Designing a minibinder against ribosomal protein bS20

How can a small protein cover a nonpolar patch that is ringed by positive charge? That is the problem posed by the small ribosomal subunit protein bS20 from Chlamydiota, whose helices present leucines, valines and alanines among long lysine and arginine side chains.

Target sequence: MANEKKDKQVVKRPSAEKRNIQSKKRNLCNRALKARVGSASRSLKEALSQKDASSIQEKLNEVYSLMDKGVKKGVFKINKASRLKARLSTAAKKASV

Starting binder sequence: PSKKERIEERITAFVDRLFERRDRGEIAADDTVDREFDAFAREIEALIEGKEDEPLSAQERAILQLLLMAADMIVFLLEREAASQ

Folding the sequences together gives this model.
């Protein structure tokens, strides 16, 4: 009885659904990323509360790297990541870090 | 408080309320918080560019934009955290 796996076609759907299944796999693989994101968000909140431009810039650079990995793996929306990158570039130029 | 300090307080208050919602499990893994931030950011950017009361220097505006970016990143990170649960 080696054919009990034949019910996979029941869940098969159009190409858009295949893409959604890949996104869910990436979300599961990103539990370690989630832990780093959670730690980064708390560190960034702390730097923001202290209004320390140097610390904020350092944490933004670290999160920027995480964000790039998330976009490349399809974890993040591309338009969201592009907007954040544009704001980061503008702020870095003005702060003369 | 100065205009810069008032804007700083509004940004930090927005972030503090986000973490209170996050601690209660109330961050949705949809675009709700992102839309809230977009509206908030438009208000803050209008204050940053406003020249009527106390014009901000170019350096003060850059620092406030950096804080607003940090808040934007926090919104992004908290939504991702919620989506992974």
């Amino acid at each position: 009885m080696a054919n009990e796996k034949k019910d996979k076609q029941v869940v098969k759907r159009p190409s858009a659904e295949k893409r959604n299944i890949q996104s869910k796999k990436r979300n599961l693989c990103n539990r370690a990323l989630k832990a780093r994101v959670g730690s980064a968000s708390r560190s960034l909140k702390e730097a923001l509360s202290q209004k320390d431009a140097s610390s904020i810039q350092e944490k933004l650079n670290e999160v920027y790297s995480l964000m790039d990995k998330g976009v490349k793996k399809g974890v993040f929306k591309i338009n969201k990541a592009s907007r954040l990158k544009a704001r980061l570039s503008t702020a870095a130029k003005k702060a003369s870090v | 408080p100065s205009k810069k300090e008032r804007i700083e307080e509004r940004i930090t208050a927005f972030v503090d309320r986000l973490f209170e919602r996050r601690d209660r499990g109330e961050i949705a893994a949809d675009d709700t918080v992102d839309r809230e931030f977009d509206a908030f950011a438009r208000e803050i950017e209008a204050l940053i560019e406003g020249k009527e009361d106390e014009p901000l220097s170019a350096q003060e505006r850059a620092i406030l934009q950096l804080l607003l970016m940090a808040a934007d990143m926090i919104v992004f990170l908290l939504e991702r955290e919620a989506a992974s649960q």

The starting binder lays helix 3 along the nonpolar surface, while helices 1 and 2 supply acidic partners for the charges nearby. All structures and binding changes here are computed, and none was measured in a laboratory. Each step compares one binder mutation with the template, meaning the best design so far.

1. Can the D72E variant out-bind the template? Prediction: No, it ties. On binder helix 3, D72 rests against target L84 and forms a salt bridge with target R87. The longer glutamate keeps the packing but loses the bridge, which suggests that this charge pair contributes little. The template keeps D72.

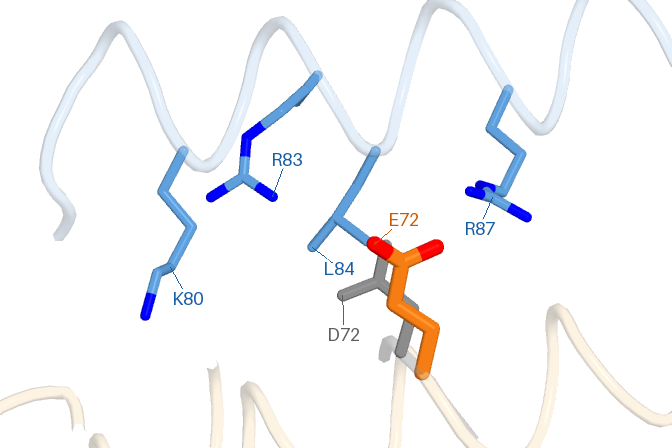
D72E near target K80, R83, L84 and R87, with the old side chain in gray, the new one in orange and target residues in blue. Dashes in these pictures mark polar contacts in a single prediction; the text follows the consensus of the predictions, so the two can differ.

2. Does the D16V variant bind the target less well than the template? Prediction: Yes, less well. D16, on binder helix 1, pairs with target K45. Valine cannot make that salt bridge and is also a poor fit for helices in general. The lost pairing may be the cause, but the variant cannot be placed reliably on the target. D16 stays.

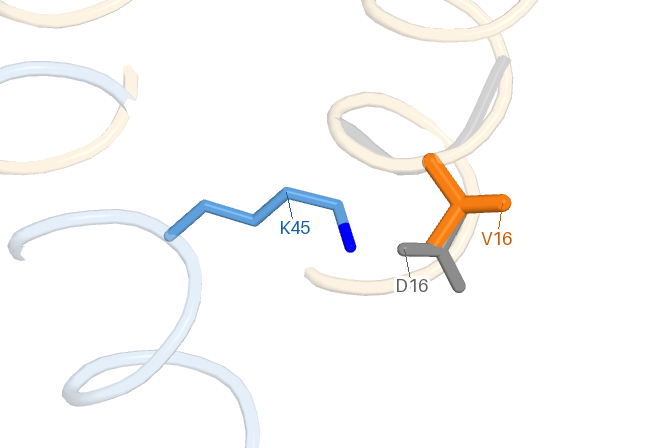
D16V beside target K45, with the variant overlaid on the template's pose.

3. Where does I74Y belong: stronger binder, weaker binder, or no change? Prediction: Weaker binder. I74, on binder helix 3, nestles against target L44 and K45. A tyrosine ring may be too bulky for that space, although the variant's binding mode is too uncertain to confirm a clash. The isoleucine is retained.

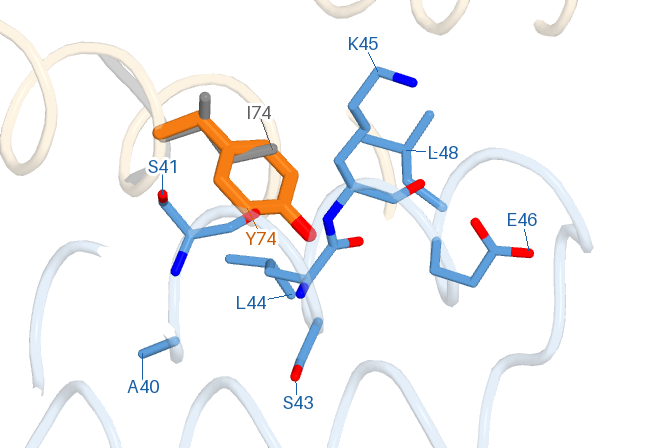
I74Y overlaid on the template's pose, among target residues including S41, L44, K45 and L48.

4. Which label fits D72N: beneficial, detrimental, or neutral? Prediction: Detrimental. A neutral amide replaces the acid that meets target L84 and R87, and no dependable arrangement of the complex emerges. Glutamate gave up the R87 bridge without penalty, so the contacts do not explain this result. The template is unchanged.

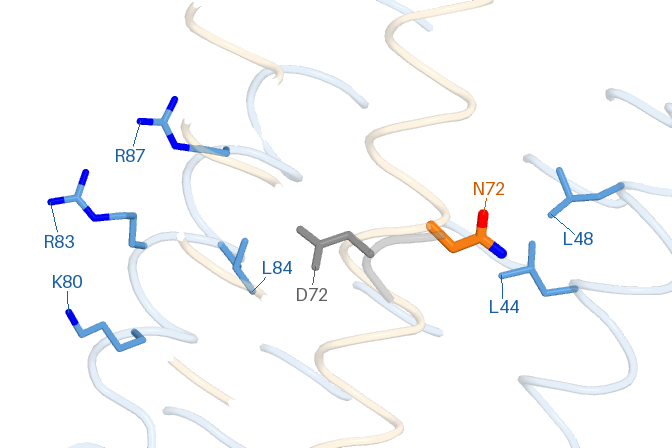
D72N shown with target residues including K80, R83, L84 and R87.

5. Is the F37Q variant expected to bind the target more strongly? Prediction: No, it appears to bind more weakly. F37, on binder helix 2, only grazes target R87, and the glutamine variant has no trustworthy placement. So little contact hardly accounts for the drop; perhaps the ring supports the binder's own fold. F37 remains.

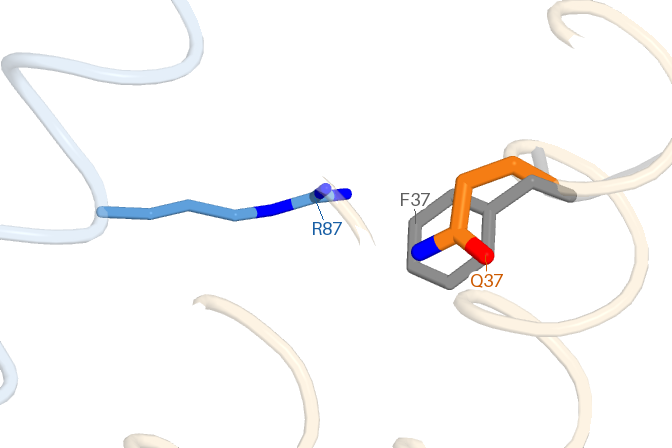
F37Q near target R87, with the variant superimposed on the template's pose.

6. Does D34L raise binding? Prediction: It doesn't; it lowers it. From binder helix 2, D34 forms salt bridges with target K80 and R83. Leucine offers these basic residues no countercharge, a plausible reason for the decline, though where the variant would sit is unclear. The aspartate is kept.

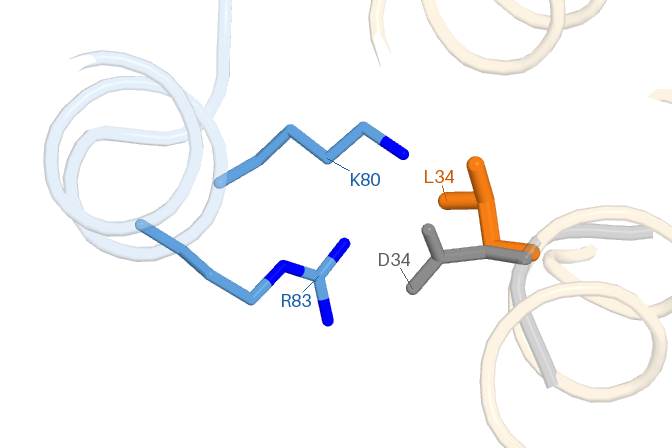
D34L laid onto the template's pose, beside target K80 and R83.

7. Can the M69W variant out-bind the template? Prediction: No, it falls short. M69, on binder helix 3, fits among target L60, L84, R87 and L88. Flexible methionine can probably follow this surface in a way that a broad, rigid indole cannot, but the variant's own contacts cannot be assigned with confidence. M69 stays.

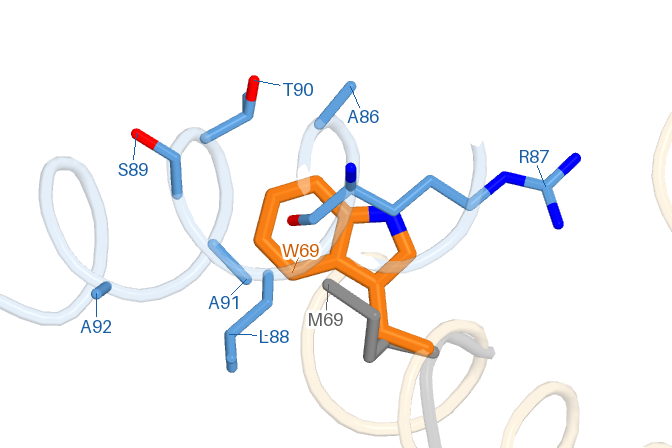
M69W superimposed on the template's pose, near target R87, L88, A91 and A92.

8. Does the S84N variant bind less well than the template? Prediction: No, just as well. At the end of binder helix 3, S84 just brushes target K34. Asparagine makes fuller contact with that lysine, and binder E79 gains a salt bridge with target K80. These additions bring no clear advantage, so the mutation is not adopted.

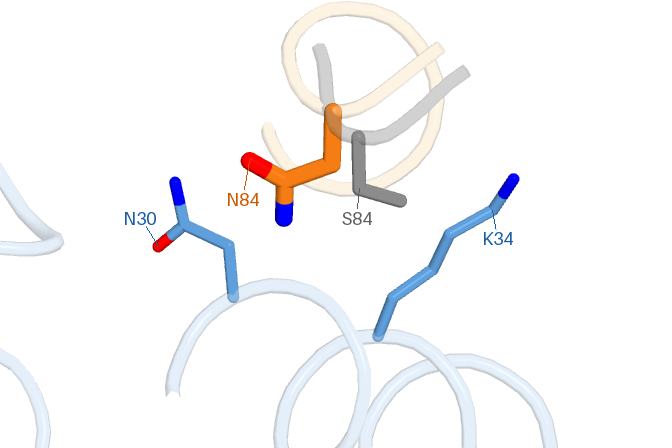
S84N alongside target N30 and K34.

9. Which bin takes Q65Y: stronger binder, weaker binder, or no change? Prediction: Stronger binder, by a wide margin. Q65, on binder helix 3, has no consistent partner, whereas tyrosine lies against target A91, K94 and A95. Small alanines and a lysine's hydrocarbon stem likely make a good bed for a ring. Salt bridges also appear from binder D31, D34 and E45 to target K80, R87 and K94, respectively, while binder M73 leaves target M67. Q65Y joins the template.

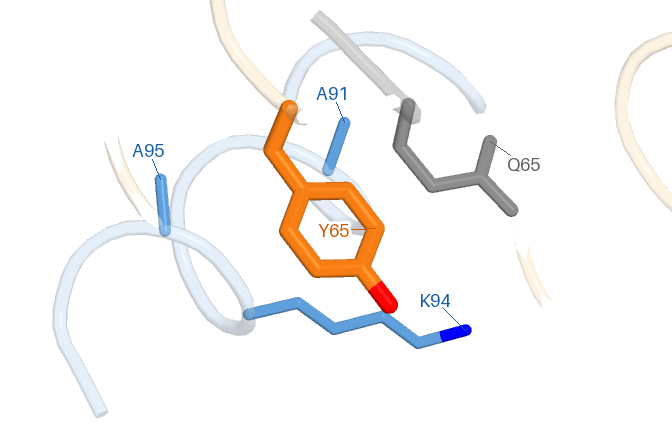
Q65Y with target A91, K94 and A95.

10. Is L77A beneficial, detrimental, or neutral? Prediction: Strongly detrimental. L77, on binder helix 3, fills the space among target V37, A40, S41 and V63. Alanine scarcely reaches this surface and probably leaves a nonpolar hollow unfilled. Other losses include binder M73's contact with target L60 and binder R80's hydrogen bond to the backbone of target V75. L77 is retained.

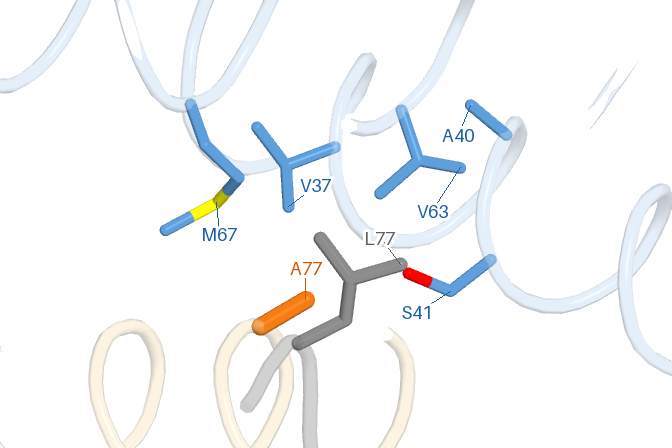
L77A amid target V37, A40, S41, V63 and M67.

11. Is the R61W variant expected to bind more strongly? Prediction: No, it appears to bind far more weakly. R61, on binder helix 3, donates a hydrogen bond to the backbone of target K94. Tryptophan instead leans on target A91 and K94. The salt bridges gained in step 9 disappear, while binder D34 and D72 pair with target K80. The new packing apparently cannot compensate for the rearranged polar contacts, and R61 stays.

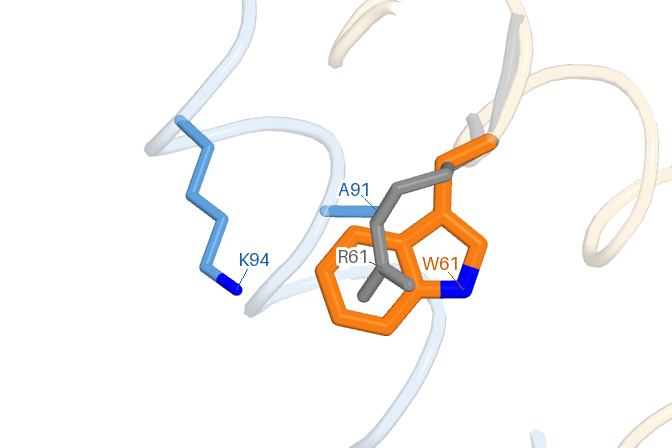
R61W near target A91 and K94, with the old binder laid onto the new pose.

12. Does S84L raise binding? Prediction: It does, greatly. Where serine only skims target N30 and K34, leucine settles against target L33, K34 and V75, and its backbone accepts a hydrogen bond from K34. Given the tie with asparagine, nonpolar bulk seems to be what helps. Meanwhile, binder R80 loses its hydrogen bond to target V75 and comes close to target K80. S84L is carried forward.

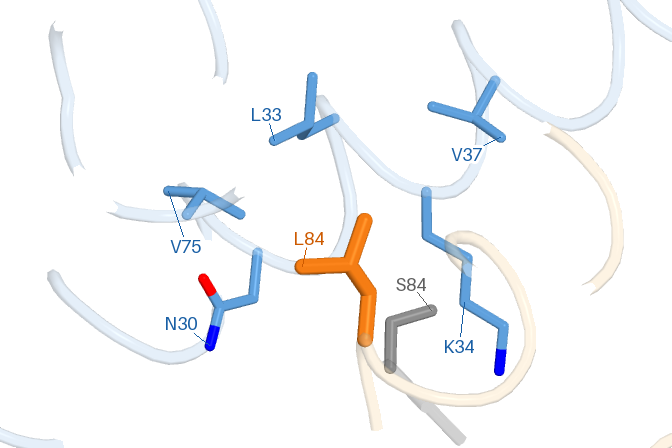
S84L among target N30, L33, K34, V37 and V75.

13. Can the L67W variant out-bind the template? Prediction: No, it falls short. L67, on binder helix 3, contacts target L48 and K51. Tryptophan keeps both and extends to target A53 and I56, but binder E8 loses target K51 and binder I63 loses target A53. The large ring may gain its contacts by displacing its neighbours. L67 remains.

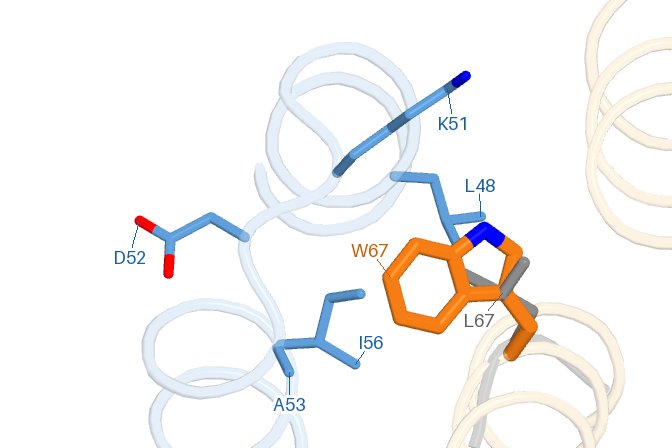
L67W with target L48, K51, D52, A53 and I56.

14. Does the D34A variant bind less well than the template? Prediction: Yes, much less well. Binder D34 now bridges to target R83 and R87, whereas alanine makes no lasting contact. Among other shifts, the pairing of binder E45 with target K94 is lost. Together with D34L, this points to a need for negative charge here, and D34 is kept.

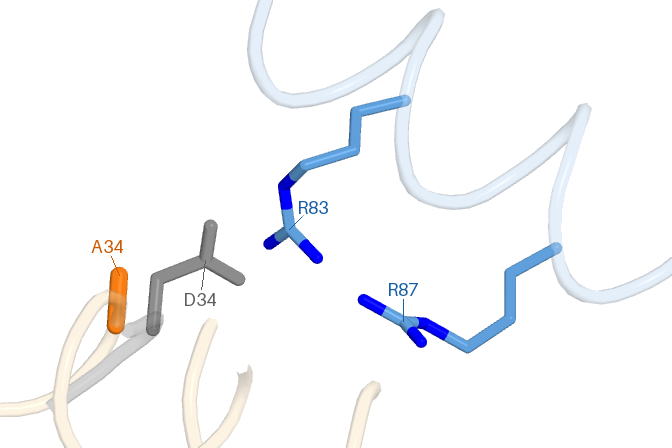
D34A beside target R83 and R87.

15. How does L67M sort: stronger binder, weaker binder, or no change? Prediction: No change. Methionine covers target L48 and K51, as leucine does. Nearby gains and losses seem to cancel: for example, binder I11 and T12 reach target L48, while binder L66 leaves target I56. The template keeps leucine.

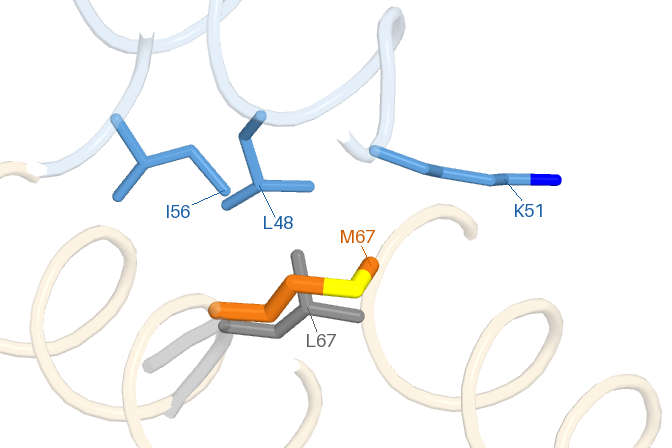
L67M near target L48, K51 and I56.

16. Which label suits R80A: beneficial, detrimental, or neutral? Prediction: Beneficial. R80, on binder helix 3, lies against target F76 and K80, putting two positive charges close together. Alanine preserves the contact with target F76 and probably helps by relieving the repulsion. Binder F76 also reaches target A81, and binder D31 replaces D38 as a partner of target R83. R80A enters the template.

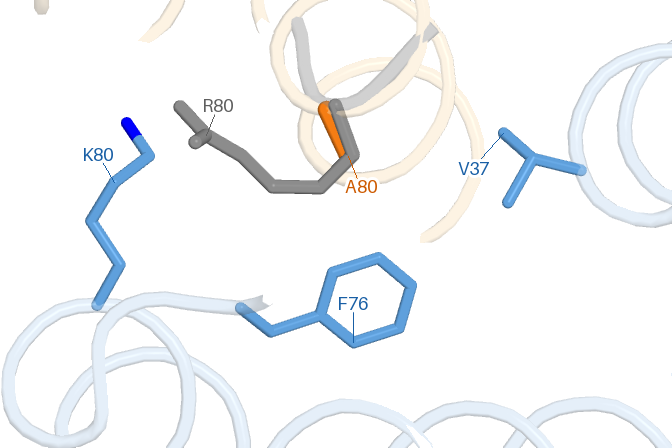
R80A with target V37, F76 and K80.

17. Is the D72S variant expected to bind more strongly? Prediction: No, it appears comparable. Serine gives up aspartate's packing against target L84 and its bridge to target R87, touching both only lightly. Binder F37 and the backbone of binder D34 pick up contacts with R87, which may compensate. D72 stays.

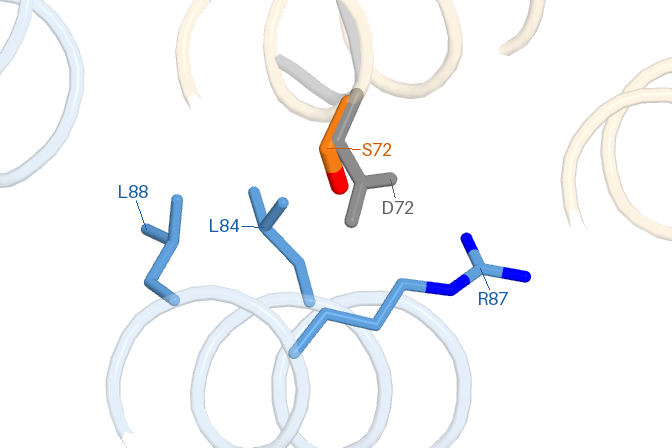
D72S beside target L84, R87 and L88.

The best design overall is the template from step 16, carrying Q65Y, S84L and R80A. It is predicted to bind far better than the starting design, and its interface is modelled with confidence.

Final binder sequence: PSKKERIEERITAFVDRLFERRDRGEIAADDTVDREFDAFAREIEALIEGKEDEPLSAQERAILYLLLMAADMIVFLLEAEAALQ

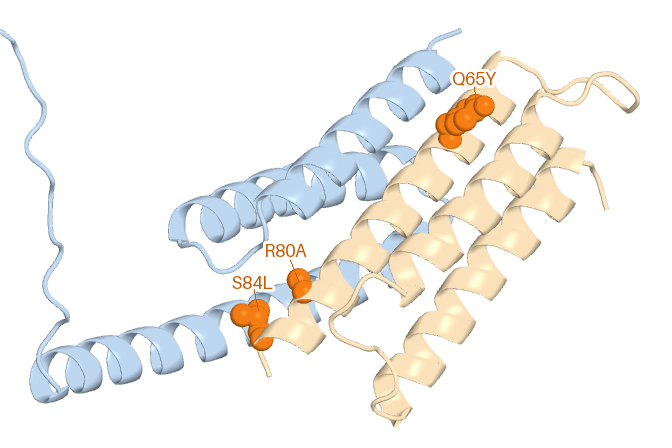
The whole final complex, with the target in pale blue, the binder in pale orange and side chains that differ from the start as orange spheres.

For this target, the predictions favor a long nonpolar face on binder helix 3. M69, I74 and L77 occupy its middle, alongside L66, M73 and F76, which are not varied here. One end benefits from a tyrosine at binder position 65, over target K94 and A95. The other benefits from a leucine at binder position 84, against target L33 and K34.

Around that face, the predictions favor acidic side chains at binder positions 16 and 34, facing target K45 and the basic cluster around R83 and R87. Small, neutral alanine is preferred to arginine at binder position 80, near target K80. Binder R61 and F37 are worth retaining, although each is compared with only one alternative. Binder position 72 tolerates glutamate or serine but not asparagine, so it follows no simple charge rule.

The predictions argue against shrinking binder L77 to alanine, removing the acids at 16 and 34, or introducing large rings at 61, 67, 69 and 74. Added bulk is favored at the two positions where a polar side chain had left nonpolar target surface uncovered.